# Reading a nanobody interface on a bacterial methyltransferase

This site on a bacterial SAM-dependent methyltransferase mixes oily side chains with acidic groups and exposed backbone, spread over helices, strands and loops. A binder must cover the nonpolar patches while giving hydrogen-bond partners to the polar groups it takes out of water. All structures and effects on binding here are computed estimates, plausible but never measured.

Target sequence: MPTHKKILDAVNTYYTDKVKQFGDSPQGVDWNSEESQVLRFEQLCKLLPQNKEEQFSVLDYGCGYGAMSEYVSKNYPNAKYIGYDISEEMIKKAKEKYPSQSTQKTNQKIEWITEIKENATFDYVIASGIFSVKLKENPQEWHQYILDTLSIFNTITLKGFSFNCLTSFSDKEYMKEHLYYANPMELFSYCKTNFSRYVALLHDYPIYEFCLLIKKNNFYE

Starting nanobody (VHH): EVQLVESGGGVVQPGGSLRLSCAASGFTFSEYFMYWYRQAAGIERELIASIYLRNRKNYVDSVKGRFTISRDNSENTMYLQMNSLRAEDTGLYYCAARIFAGSALASSFRLYWGQGTLVTVSS

Computed backbone of the complex, before any changes:
Amino acid sequence: MPTHKKILDAVNTYYTDKVKQFGDSPQGVDWNSEESQVLRFEQLCKLLPQNKEEQFSVLDYGCGYGAMSEYVSKNYPNAKYIGYDISEEMIKKAKEKYPSQSTQKTNQKIEWITEIKENATFDYVIASGIFSVKLKENPQEWHQYILDTLSIFNTITLKGFSFNCLTSFSDKEYMKEHLYYANPMELFSYCKTNFSRYVALLHDYPIYEFCLLIKKNNFYE
Amino acid sequence: EVQLVESGGGVVQPGGSLRLSCAASGFTFSEYFMYWYRQAAGIERELIASIYLRNRKNYVDSVKGRFTISRDNSENTMYLQMNSLRAEDTGLYYCAARIFAGSALASSFRLYWGQGTLVTVSS
């Protein structure tokens, strides 16, 4: 029977093969153009402080190659960015493309991890593209995986979290069997009921996806 | 190898109590989401309780206030304390586990299942 390590190794092997096939570009994770990726980051980062000079920490959960680190560095000069991915090969690529040091003029810091410690907390958690590719996983079990992962986000964030999903409002002729298309109203309602009164659903940008922003109940205190 | 073994099922009268155990081997609980599911005859398996990071817990409405999920990481064992049992609680009770990990990966976070333990609430 497979062990936890053997399961992680199989997952890491699949993800690593996609990276090797596509390199460190957006296509390496089955995503479209760089322009679409920046648009996704823009939506997710609406969670972050309007004062761009503010000091905060943000965890990029499932960061892949770490392209979000570049977006955060350019737009949030005093942010501490932490990229997390279980795939050691992805983190290796991220470190090569985005070294931990940027400049000595700011409080900006980039860190790369493959493990979240049990007591770790972060001001914000952002997740981009981690719920989209289910392959042959049972859709109901994949939905539960999403809900469980959101519970992790709610546990480790101090101020809020954001994530995106492919939308069930996608045109059916373009839907793929290996992708998961989430119901935005169902996830919105779940987040309102279980996590916070302060939830925004963003579904007005030109990609077949939506973004949810969850601000903790104490966010305005 | 990952194994989940349930125990503690049996026959109990309405209003009675039972404590189910799920012993895990081949992994540690801190690396997994843990669940209790149940299956009544002719019905699909349903999630009834879960335990998350930092012992956060969730229950379906039909068992809230009557059932308590817990775990003991030193014994690598999860528990379900079932109180105020009703006839509709009769069924096979399964523990399940899913790895705690994050990535842009397509799949791999499959549930592992125990064999189940039978609970019968005689009316």
């Amino acid at each position: 029977m497979p062990t936890h390590k053997k399961i992680l190794d199989a997952v890491n092997t699949y993800y690593t093969d996609k990276v090797k096939q596509f390199g460190d570009s957006p296509q390496g994770v089955d995503w479209n153009s760089e322009e679409s990726q920046v648009l996704r980051f823009e939506q997710l980062c609406k969670l972050l402080p309007q004062n761009k000079e503010e000091q905060f920490s943000v965890l990029d959960y499932g960061c892949g190659y770490g392209a979000m680190s570049e977006y955060v560095s350019k737009n949030y000069p005093n942010a501490k960015y932490i990229g997390y991915d279980i795939s050691e090969e992805m983190i290796k690529k991220a470190k090569e493309k985005y070294p931990s040091q940027s400049t000595q003029k700011t409080n900006q810091k980039i860190e790369w991890i493959t493990e979240i410690k049990e007591n770790a907390t972060f001001d914000y958690v952002i997740a981009s593209g981690i719920f989209s590719v289910k392959l042959k996983e049972n859709p109901q079990e994949w939905h539960q995986y999403i809900l469980d992962t959101l519970s992790i986000f709610n546990t480790i964030t101090l101020k809020g979290f954001s994530f995106n999903c492919l939308t069930s409002f996608s045109d059916k002729e373009y839907m793929k069997e290996h992708l998961y298309y989430a119901n935005p109203m169902e996830l919105f309602s779940y987040c309102k009921t279980n996590f916070s009164r302060y939830v925004a659903l963003l579904h007005d940008y030109p990609i077949y996806e939506f973004c949810l922003l969850i601000k903790k109940n104490n966010f305005y205190e | 190898e990952v194994q989940l073994v349930e125990s503690g099922g049996g026959v109990v009268q309405p209003g009675g109590s039972l404590r189910l155990s799920c012993a895990a081997s081949g992994f540690t609980f801190s690396e997994y989401f843990m669940y209790w599911y149940r299956q009544a005859a002719g019905i699909e398996r349903e999630l009834i309780a879960s335990i998350y990071l930092r012992n956060r817990k969730n229950y379906v409405d039909s068992v809230k206030g009557r059932f308590t999920i817990s775990r003991d990481n030193s014994e690598n064992t999860m528990y379900l304390q079932m109180n105020s049992l009703r006839a509709e609680d009769t069924g096979l009770y399964y523990c399940a586990a899913r790895i705690f990990a994050g990535s842009a990966l397509a799949s791999s976070f499959r549930l592992y299942w125990g064999q189940g333990t039978l609970v019968t609430v005689s009316s």

Numbering is sequential along each chain and follows no antibody scheme. Each candidate carries edits to the best nanobody so far, called the parent sequence. CDR1, CDR2 and CDR3 are the nanobody's binding loops.

## The middle of CDR3

Q: Binder Leu105 rests against target Val11 and Tyr15. What does Leu105Gly do to predicted affinity?

A: It lowers it, so the parent sequence stays. The candidate has no reliable pose. Glycine removes a nonpolar contact and loosens the backbone, either of which could be costly in this arrangement of the loop.

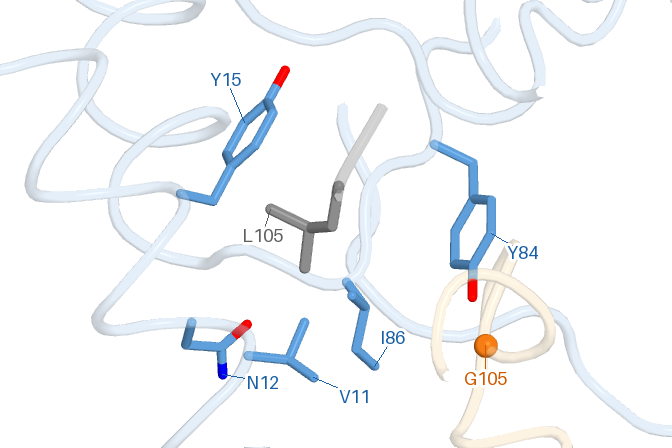
Leu105Gly laid onto the parent's pose, with the old side chain gray, the new residue orange, and target Val11 and Tyr15 among those in blue. Throughout, dashed lines are the polar contacts of just the one model drawn; the text follows the consensus of the predictions, so the two can differ.

Q: Binder Ala106 sits against target Tyr14, Val133 and Leu135. Is Ala106Ser predicted to retain less affinity than the parent sequence?

A: No, it is predicted to hold more, and the edit is carried forward. Ser106 only grazes target Ile130, but binder Tyr52 gains contact with target Ile152, and binder Trp113 with target Glu141. The benefit may come from how the whole nanobody settles, since the serine's own contact explains little.

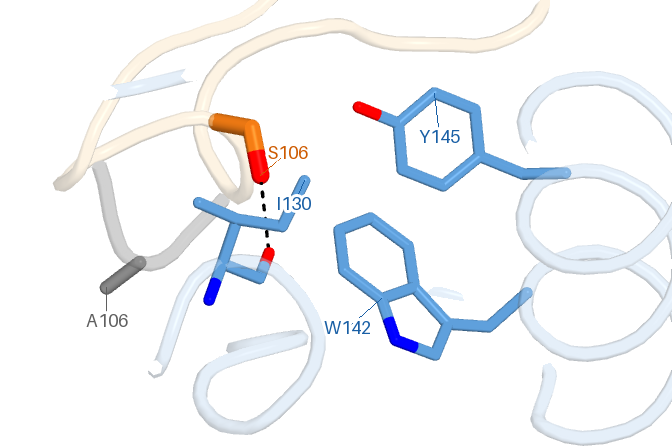
Ala106Ser, with the old binder laid onto the new pose, near target Ile130, Trp142 and Tyr145.

## Along the target helix around Asp148

Q: Binder Tyr35, in CDR1, lies against target Asp148 and hydrogen-bonds to it. Does Tyr35Val favor or disfavor modelled binding?

A: It strongly disfavors it, and Tyr35 stays. No dependable pose emerges. Valine is short and has no hydroxyl, so it probably leaves the target's carboxylate without its partner.

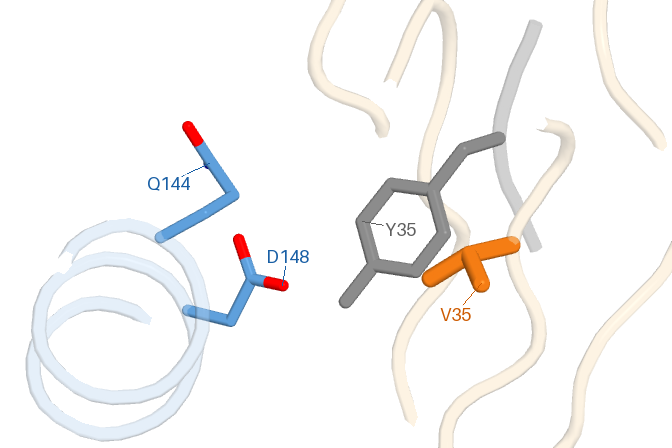
Tyr35Val beside target Gln144 and Asp148.

Q: Binder Phe109, in CDR3, lightly brushes target Ile86, Glu137 and Tyr145. Is the Phe109Tyr version expected to be a better binder than the parent sequence?

A: No, it is a far poorer binder in the prediction and is dropped. Its placement is uncertain, and such light contacts do not explain so large a loss. Perhaps the added hydroxyl lacks room or a partner.

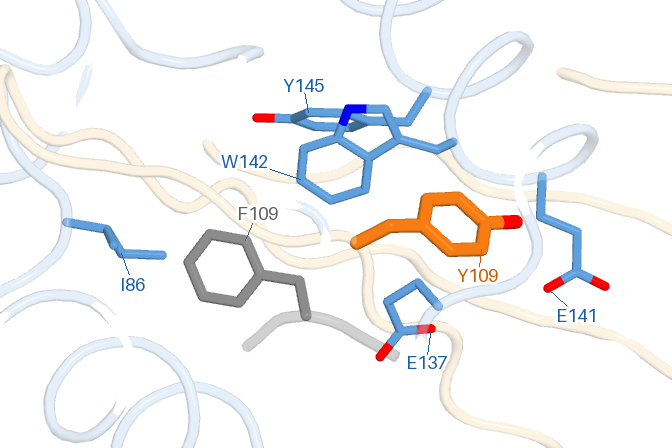
Phe109Tyr among target Ile86, Glu137 and Tyr145.

Q: Binder Tyr52, in CDR2, leans on target Ser151 and Ile152. How does Tyr52Asp compare with the parent sequence in predicted affinity?

A: It outperforms it by a wide margin and becomes the new parent. Asp52 keeps the contact with target Ile152. Binder Arg54 gains a hydrogen bond to target Thr155, while losing one to the backbone of target Ala120 and its packing against target Glu118. Binder Phe33 loses contact with target Tyr145. A smaller, acidic residue may help CDR2 and its arginine settle, though these mixed changes do not fully explain the gain.

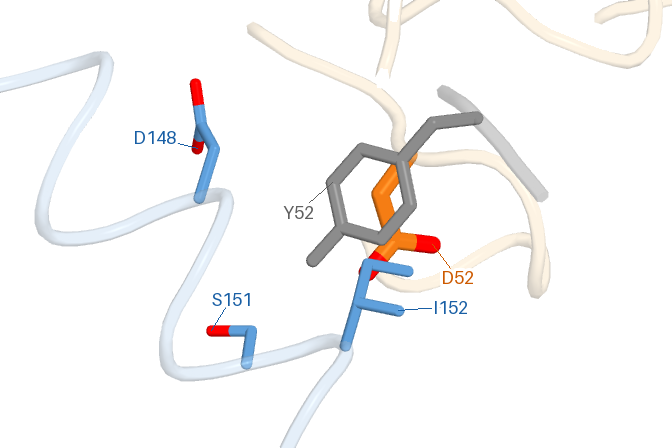
Tyr52Asp beside target Asp148, Ser151 and Ile152.

Q: Binder Leu53, next along CDR2, also touches target Ile152. What does Leu53Asp do to computed affinity?

A: It lowers it sharply, so leucine is retained. The candidate cannot be placed with confidence. A likely cost is replacing a hydrophobic contact with a charge that must shed water to approach isoleucine. What suits one position need not suit its neighbor.

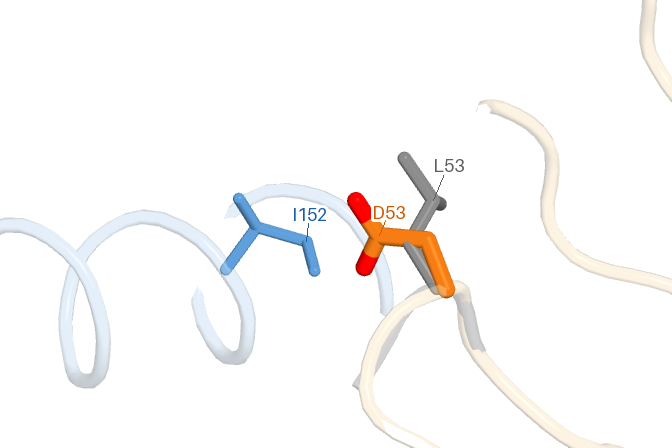
Leu53Asp laid onto the parent's pose beside target Ile152.

## The target strands and the surface around Thr155

Q: Binder Ser103, in CDR3, hydrogen-bonds to target Asp85. Is Ser103Val predicted to retain less affinity than the parent sequence?

A: Yes, far less, and the edit is discarded. There is no trustworthy pose. Valine's side chain cannot donate a hydrogen bond, and its branching may crowd the target strand.

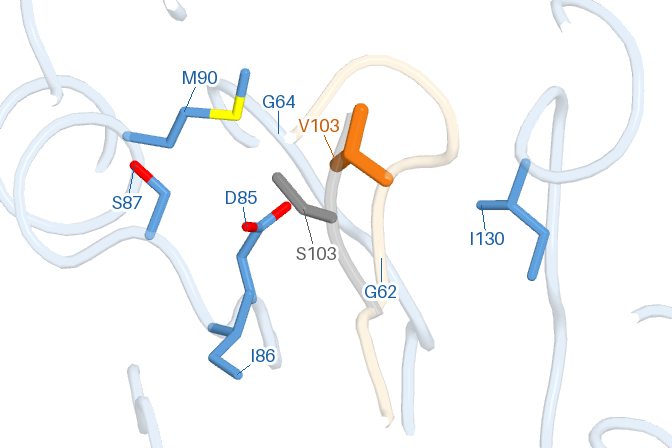
Ser103Val near target Asp85, Ile86 and Ser87.

Q: Binder Arg54, in CDR2, hydrogen-bonds to target Thr155 and the backbone of target Glu118. Does Arg54Ser favor or disfavor predicted binding?

A: It heavily disfavors it, and arginine stays. Ser54 scarcely reaches target Thr155. Binder Phe109 gains packing against target Tyr145, but binder Arg98 loses its salt bridge to target Glu137. Serine seems too short to span arginine's partners, and the disturbance may spread to CDR3.

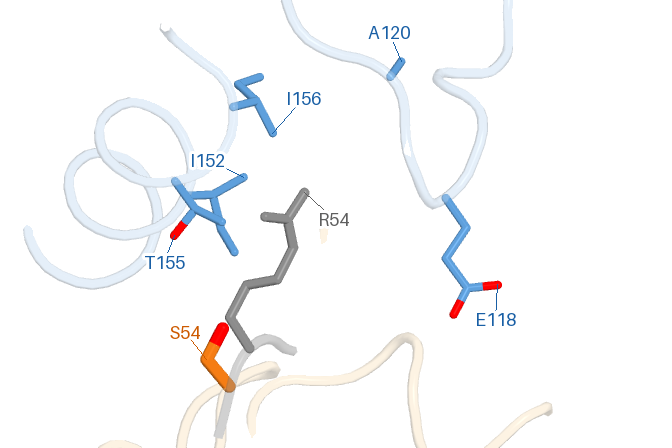
Arg54Ser near target Glu118, Ala120 and Thr155.

Q: Binder Ala101, in CDR3, touches target Ile86, and its backbone hydrogen-bonds to target Tyr61. Is the Ala101Trp version modelled as a better binder than the parent sequence?

A: No, it is modelled as a much poorer one and is set aside. No clear pose results. The bulky indole probably keeps the loop's backbone from approaching the target.

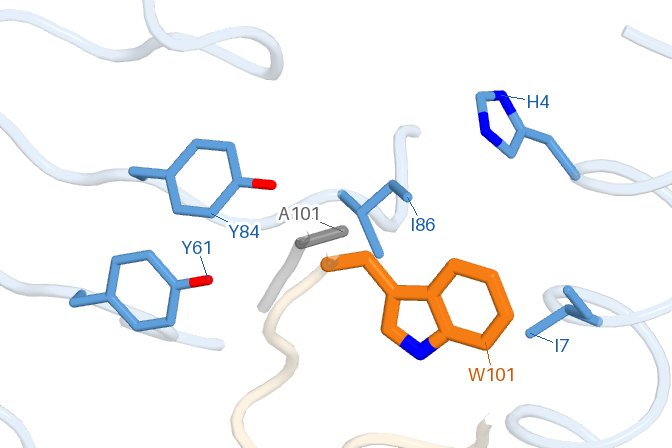
Ala101Trp near target Tyr61, Tyr84 and Ile86.

Q: Binder Arg56, in CDR2, hydrogen-bonds to target Ser151. How does Arg56Asp compare with the parent sequence in expected affinity?

A: It falls far short, leaving the parent unchanged. Asp56 makes no lasting contact with the target. Lost reach may be responsible, as may another negative charge near binder Asp52 and an acidic target surface.

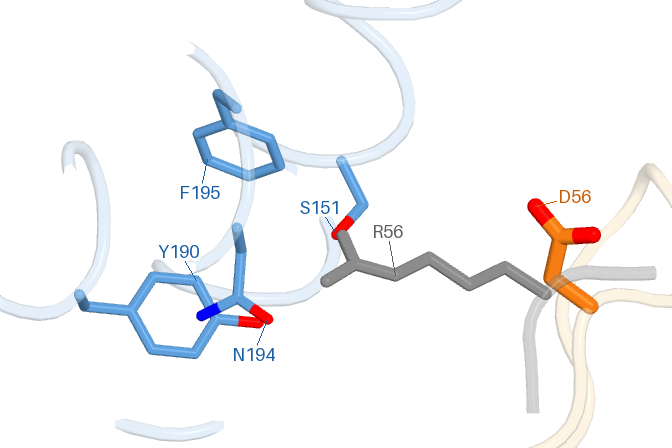
Arg56Asp with target Ser151, Tyr190, Asn194 and Phe195.

Q: Binder Asp52 lies against target Ile152. What does Asp52Pro do to predicted affinity?

A: It lowers it greatly, so aspartate remains. The pose is unresolved. Being smaller than tyrosine is apparently not enough here: proline removes the charge and the backbone NH, and its ring may distort CDR2.

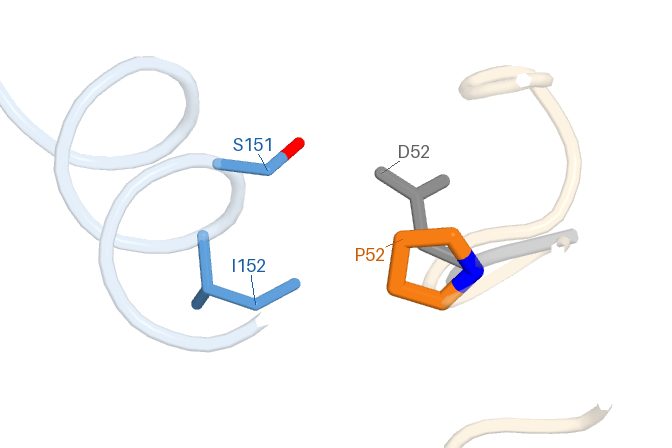
Asp52Pro beside target Ser151 and Ile152.

Q: Binder Ser50, in CDR2, has no persistent target contact, while binder Ser103 hydrogen-bonds to target Asp85. Is Ser50Phe+Ser103Phe computed to retain less affinity than the parent sequence?

A: Yes, much less, and neither edit is kept. The candidate finds no convincing placement. Losing the hydroxyl at 103 would fit the result with valine, but the ring at 50 could also interfere, and their effects cannot be separated.

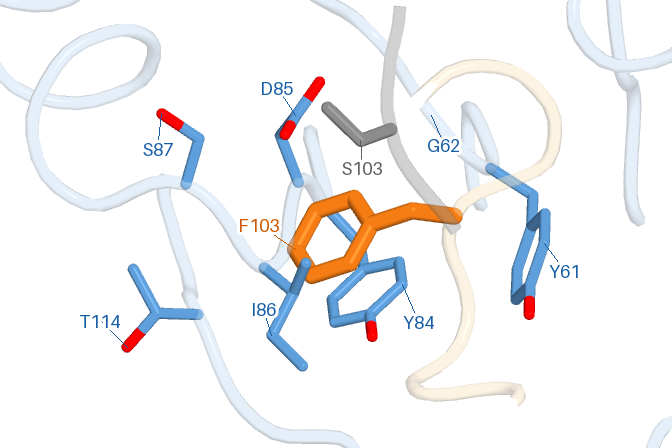
Ser103Phe laid onto the parent's pose near target Tyr84, Asp85 and Ile86.

Q: Binder Ala101 sits against target Ile86, with its backbone hydrogen-bonded to target Tyr61. Does Ala101Met favor or disfavor modelled binding?

A: It disfavors it severely, and alanine stays. The binding geometry is uncertain. Flexible methionine fares badly just as rigid tryptophan does, which suggests that there is room only for a small side chain.

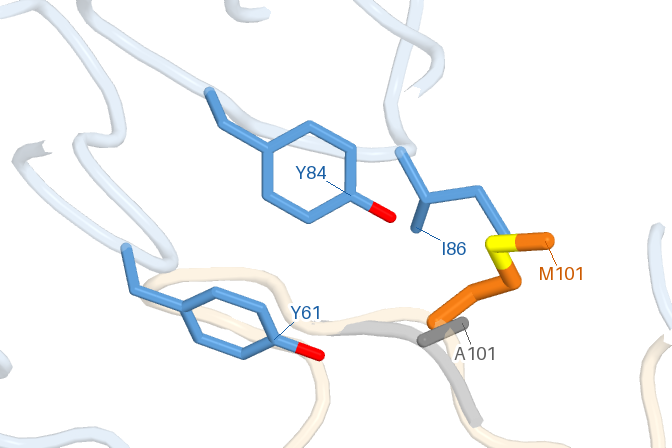
Ala101Met beside target Tyr61, Tyr84 and Ile86.

Q: Binder Arg56 and Ser103 hydrogen-bond to target Ser151 and Asp85, respectively. Is the Arg56Asn+Ser103Gln version predicted to be a better binder than the parent sequence?

A: No, it is predicted to be far poorer, and both edits are dropped. No reliable pose is available. Both amides can form hydrogen bonds, but asparagine may be too short or glutamine too long. Neither edit can be blamed alone.

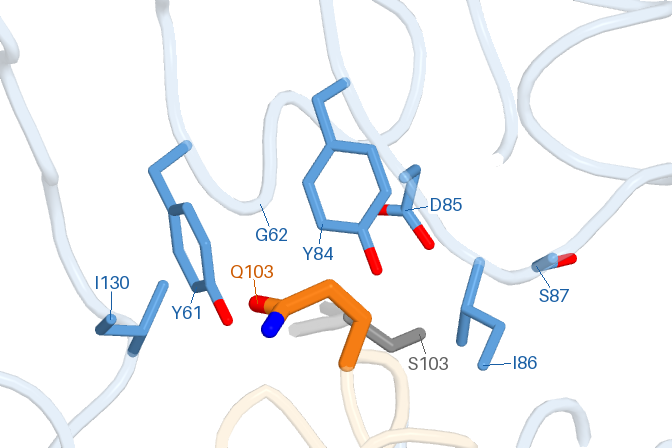
Ser103Gln near target Gly62, Asp85 and Ser87.

## The target loops bordering the site

Q: In CDR3, binder Leu105 now rests on target Met90, and binder Ser108 has no consistent target contact. How does Leu105Gly+Ser108Ala compare with the parent sequence in predicted affinity?

A: It outperforms it, and both edits are carried forward. The pose shifts: Gly105 only skims target Met90, Ala108 nestles against target Lys134 and Leu135, and the backbone of binder Leu111 gains a hydrogen bond to target Glu137. Glycine's flexibility may let alanine reach this patch. Leu105Gly alone is unfavorable in the starting design, but its surroundings differ there, so neither edit can take sole credit.

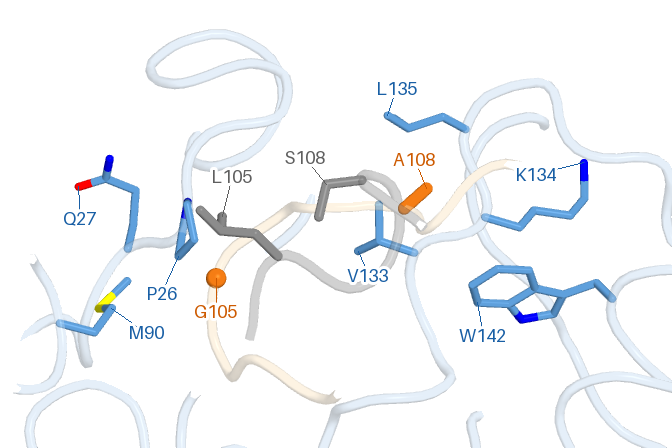
Leu105Gly+Ser108Ala near target Met90, Lys134 and Leu135.

Q: Binder Arg54 still hydrogen-bonds to target Thr155 and the backbone of target Glu118. What does Arg54Gln do to expected affinity?

A: It lowers it steeply, and the parent sequence stands. The candidate has no well-defined pose. Together with the serine result, this suggests that polarity is insufficient and that arginine's length, charge or spread of donors matters.

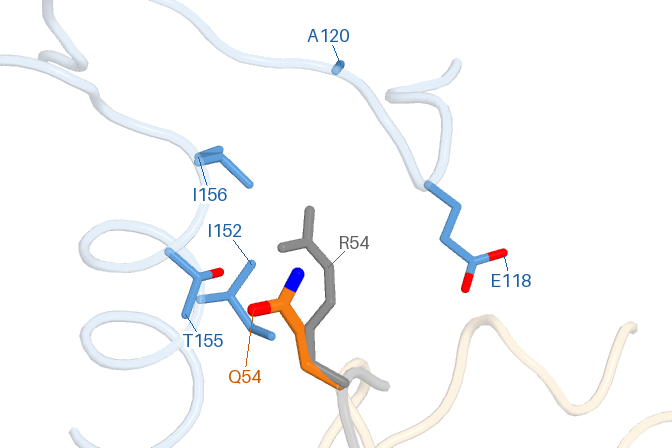
Arg54Gln laid onto the parent's pose near target Glu118 and Thr155.

Q: The backbone of binder Ala104, in CDR3, hydrogen-bonds to target Asp85 and the backbone of target Gly62. Is Ala104His predicted to retain less affinity than the parent sequence?

A: Yes, it is predicted to retain less, and alanine stays. His104 preserves those bonds, touches target Cys63 and Gly64, and hydrogen-bonds to the backbone of target Ser128. The added contacts do not explain the decline. Burying the polar ring may cost more than they return.

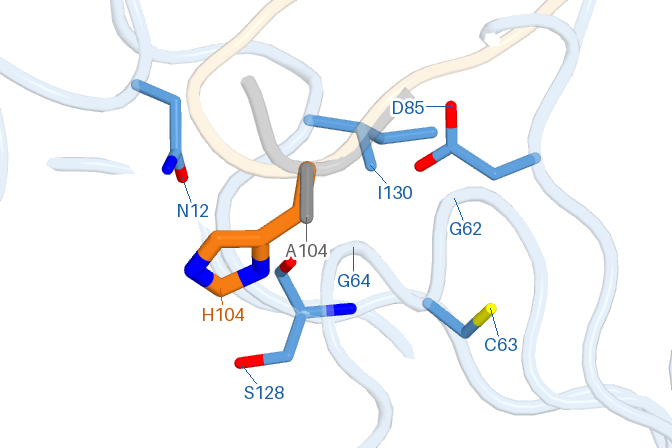
Ala104His among target Gly62, Cys63, Gly64, Asp85 and Ser128.

## The whole interface

The best design overall is Tyr52Asp+Leu105Gly+Ala106Ser+Ser108Ala, which is predicted to bind far better than the start and has a confidently modelled interface.

Its sequence: EVQLVESGGGVVQPGGSLRLSCAASGFTFSEYFMYWYRQAAGIERELIASIDLRNRKNYVDSVKGRFTISRDNSENTMYLQMNSLRAEDTGLYYCAARIFAGSAGSSAFRLYWGQGTLVTVSS

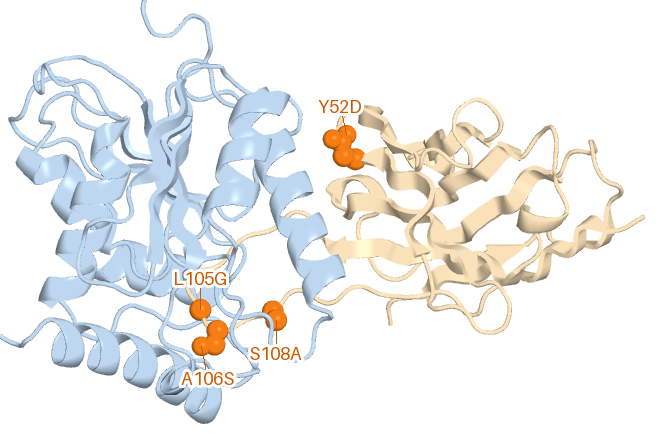
The final complex, with the target pale blue, the binder pale orange and the side chains that differ from the start as orange spheres.

The predictions favor a compact CDR3 segment at binder positions 101 to 104. Its backbone hydrogen-bonds to target Tyr61, Gly62, Tyr84, Asp85, Ile86 and Tyr145, while Ser103 offers a small hydroxyl to target Asp85. Further along the binder loop, they favor serine at 106 and glycine at 105 paired with alanine at 108. Binder Phe100 covers target Tyr61, Ile116 and Ile152, and binder Arg98 pairs with target Glu137, although no candidate tests either position.

Along the target helix, the predictions favor binder Tyr35 as a donor to target Asp148, and hydrophobic Leu53 with the short, acidic Asp52 against target Ile152. Binder position 54 does best with a long, positive arginine linking target Glu118 and Thr155. Arginine is also preferred at binder position 56, though it shows no steady contact in the final pose.

The changes to avoid in the binder, by these predictions, are added bulk at 101, 103 or 104, a hydroxyl on Phe109, proline at 52, negative charge at 53 or 56, and shorter side chains at 35 or 54.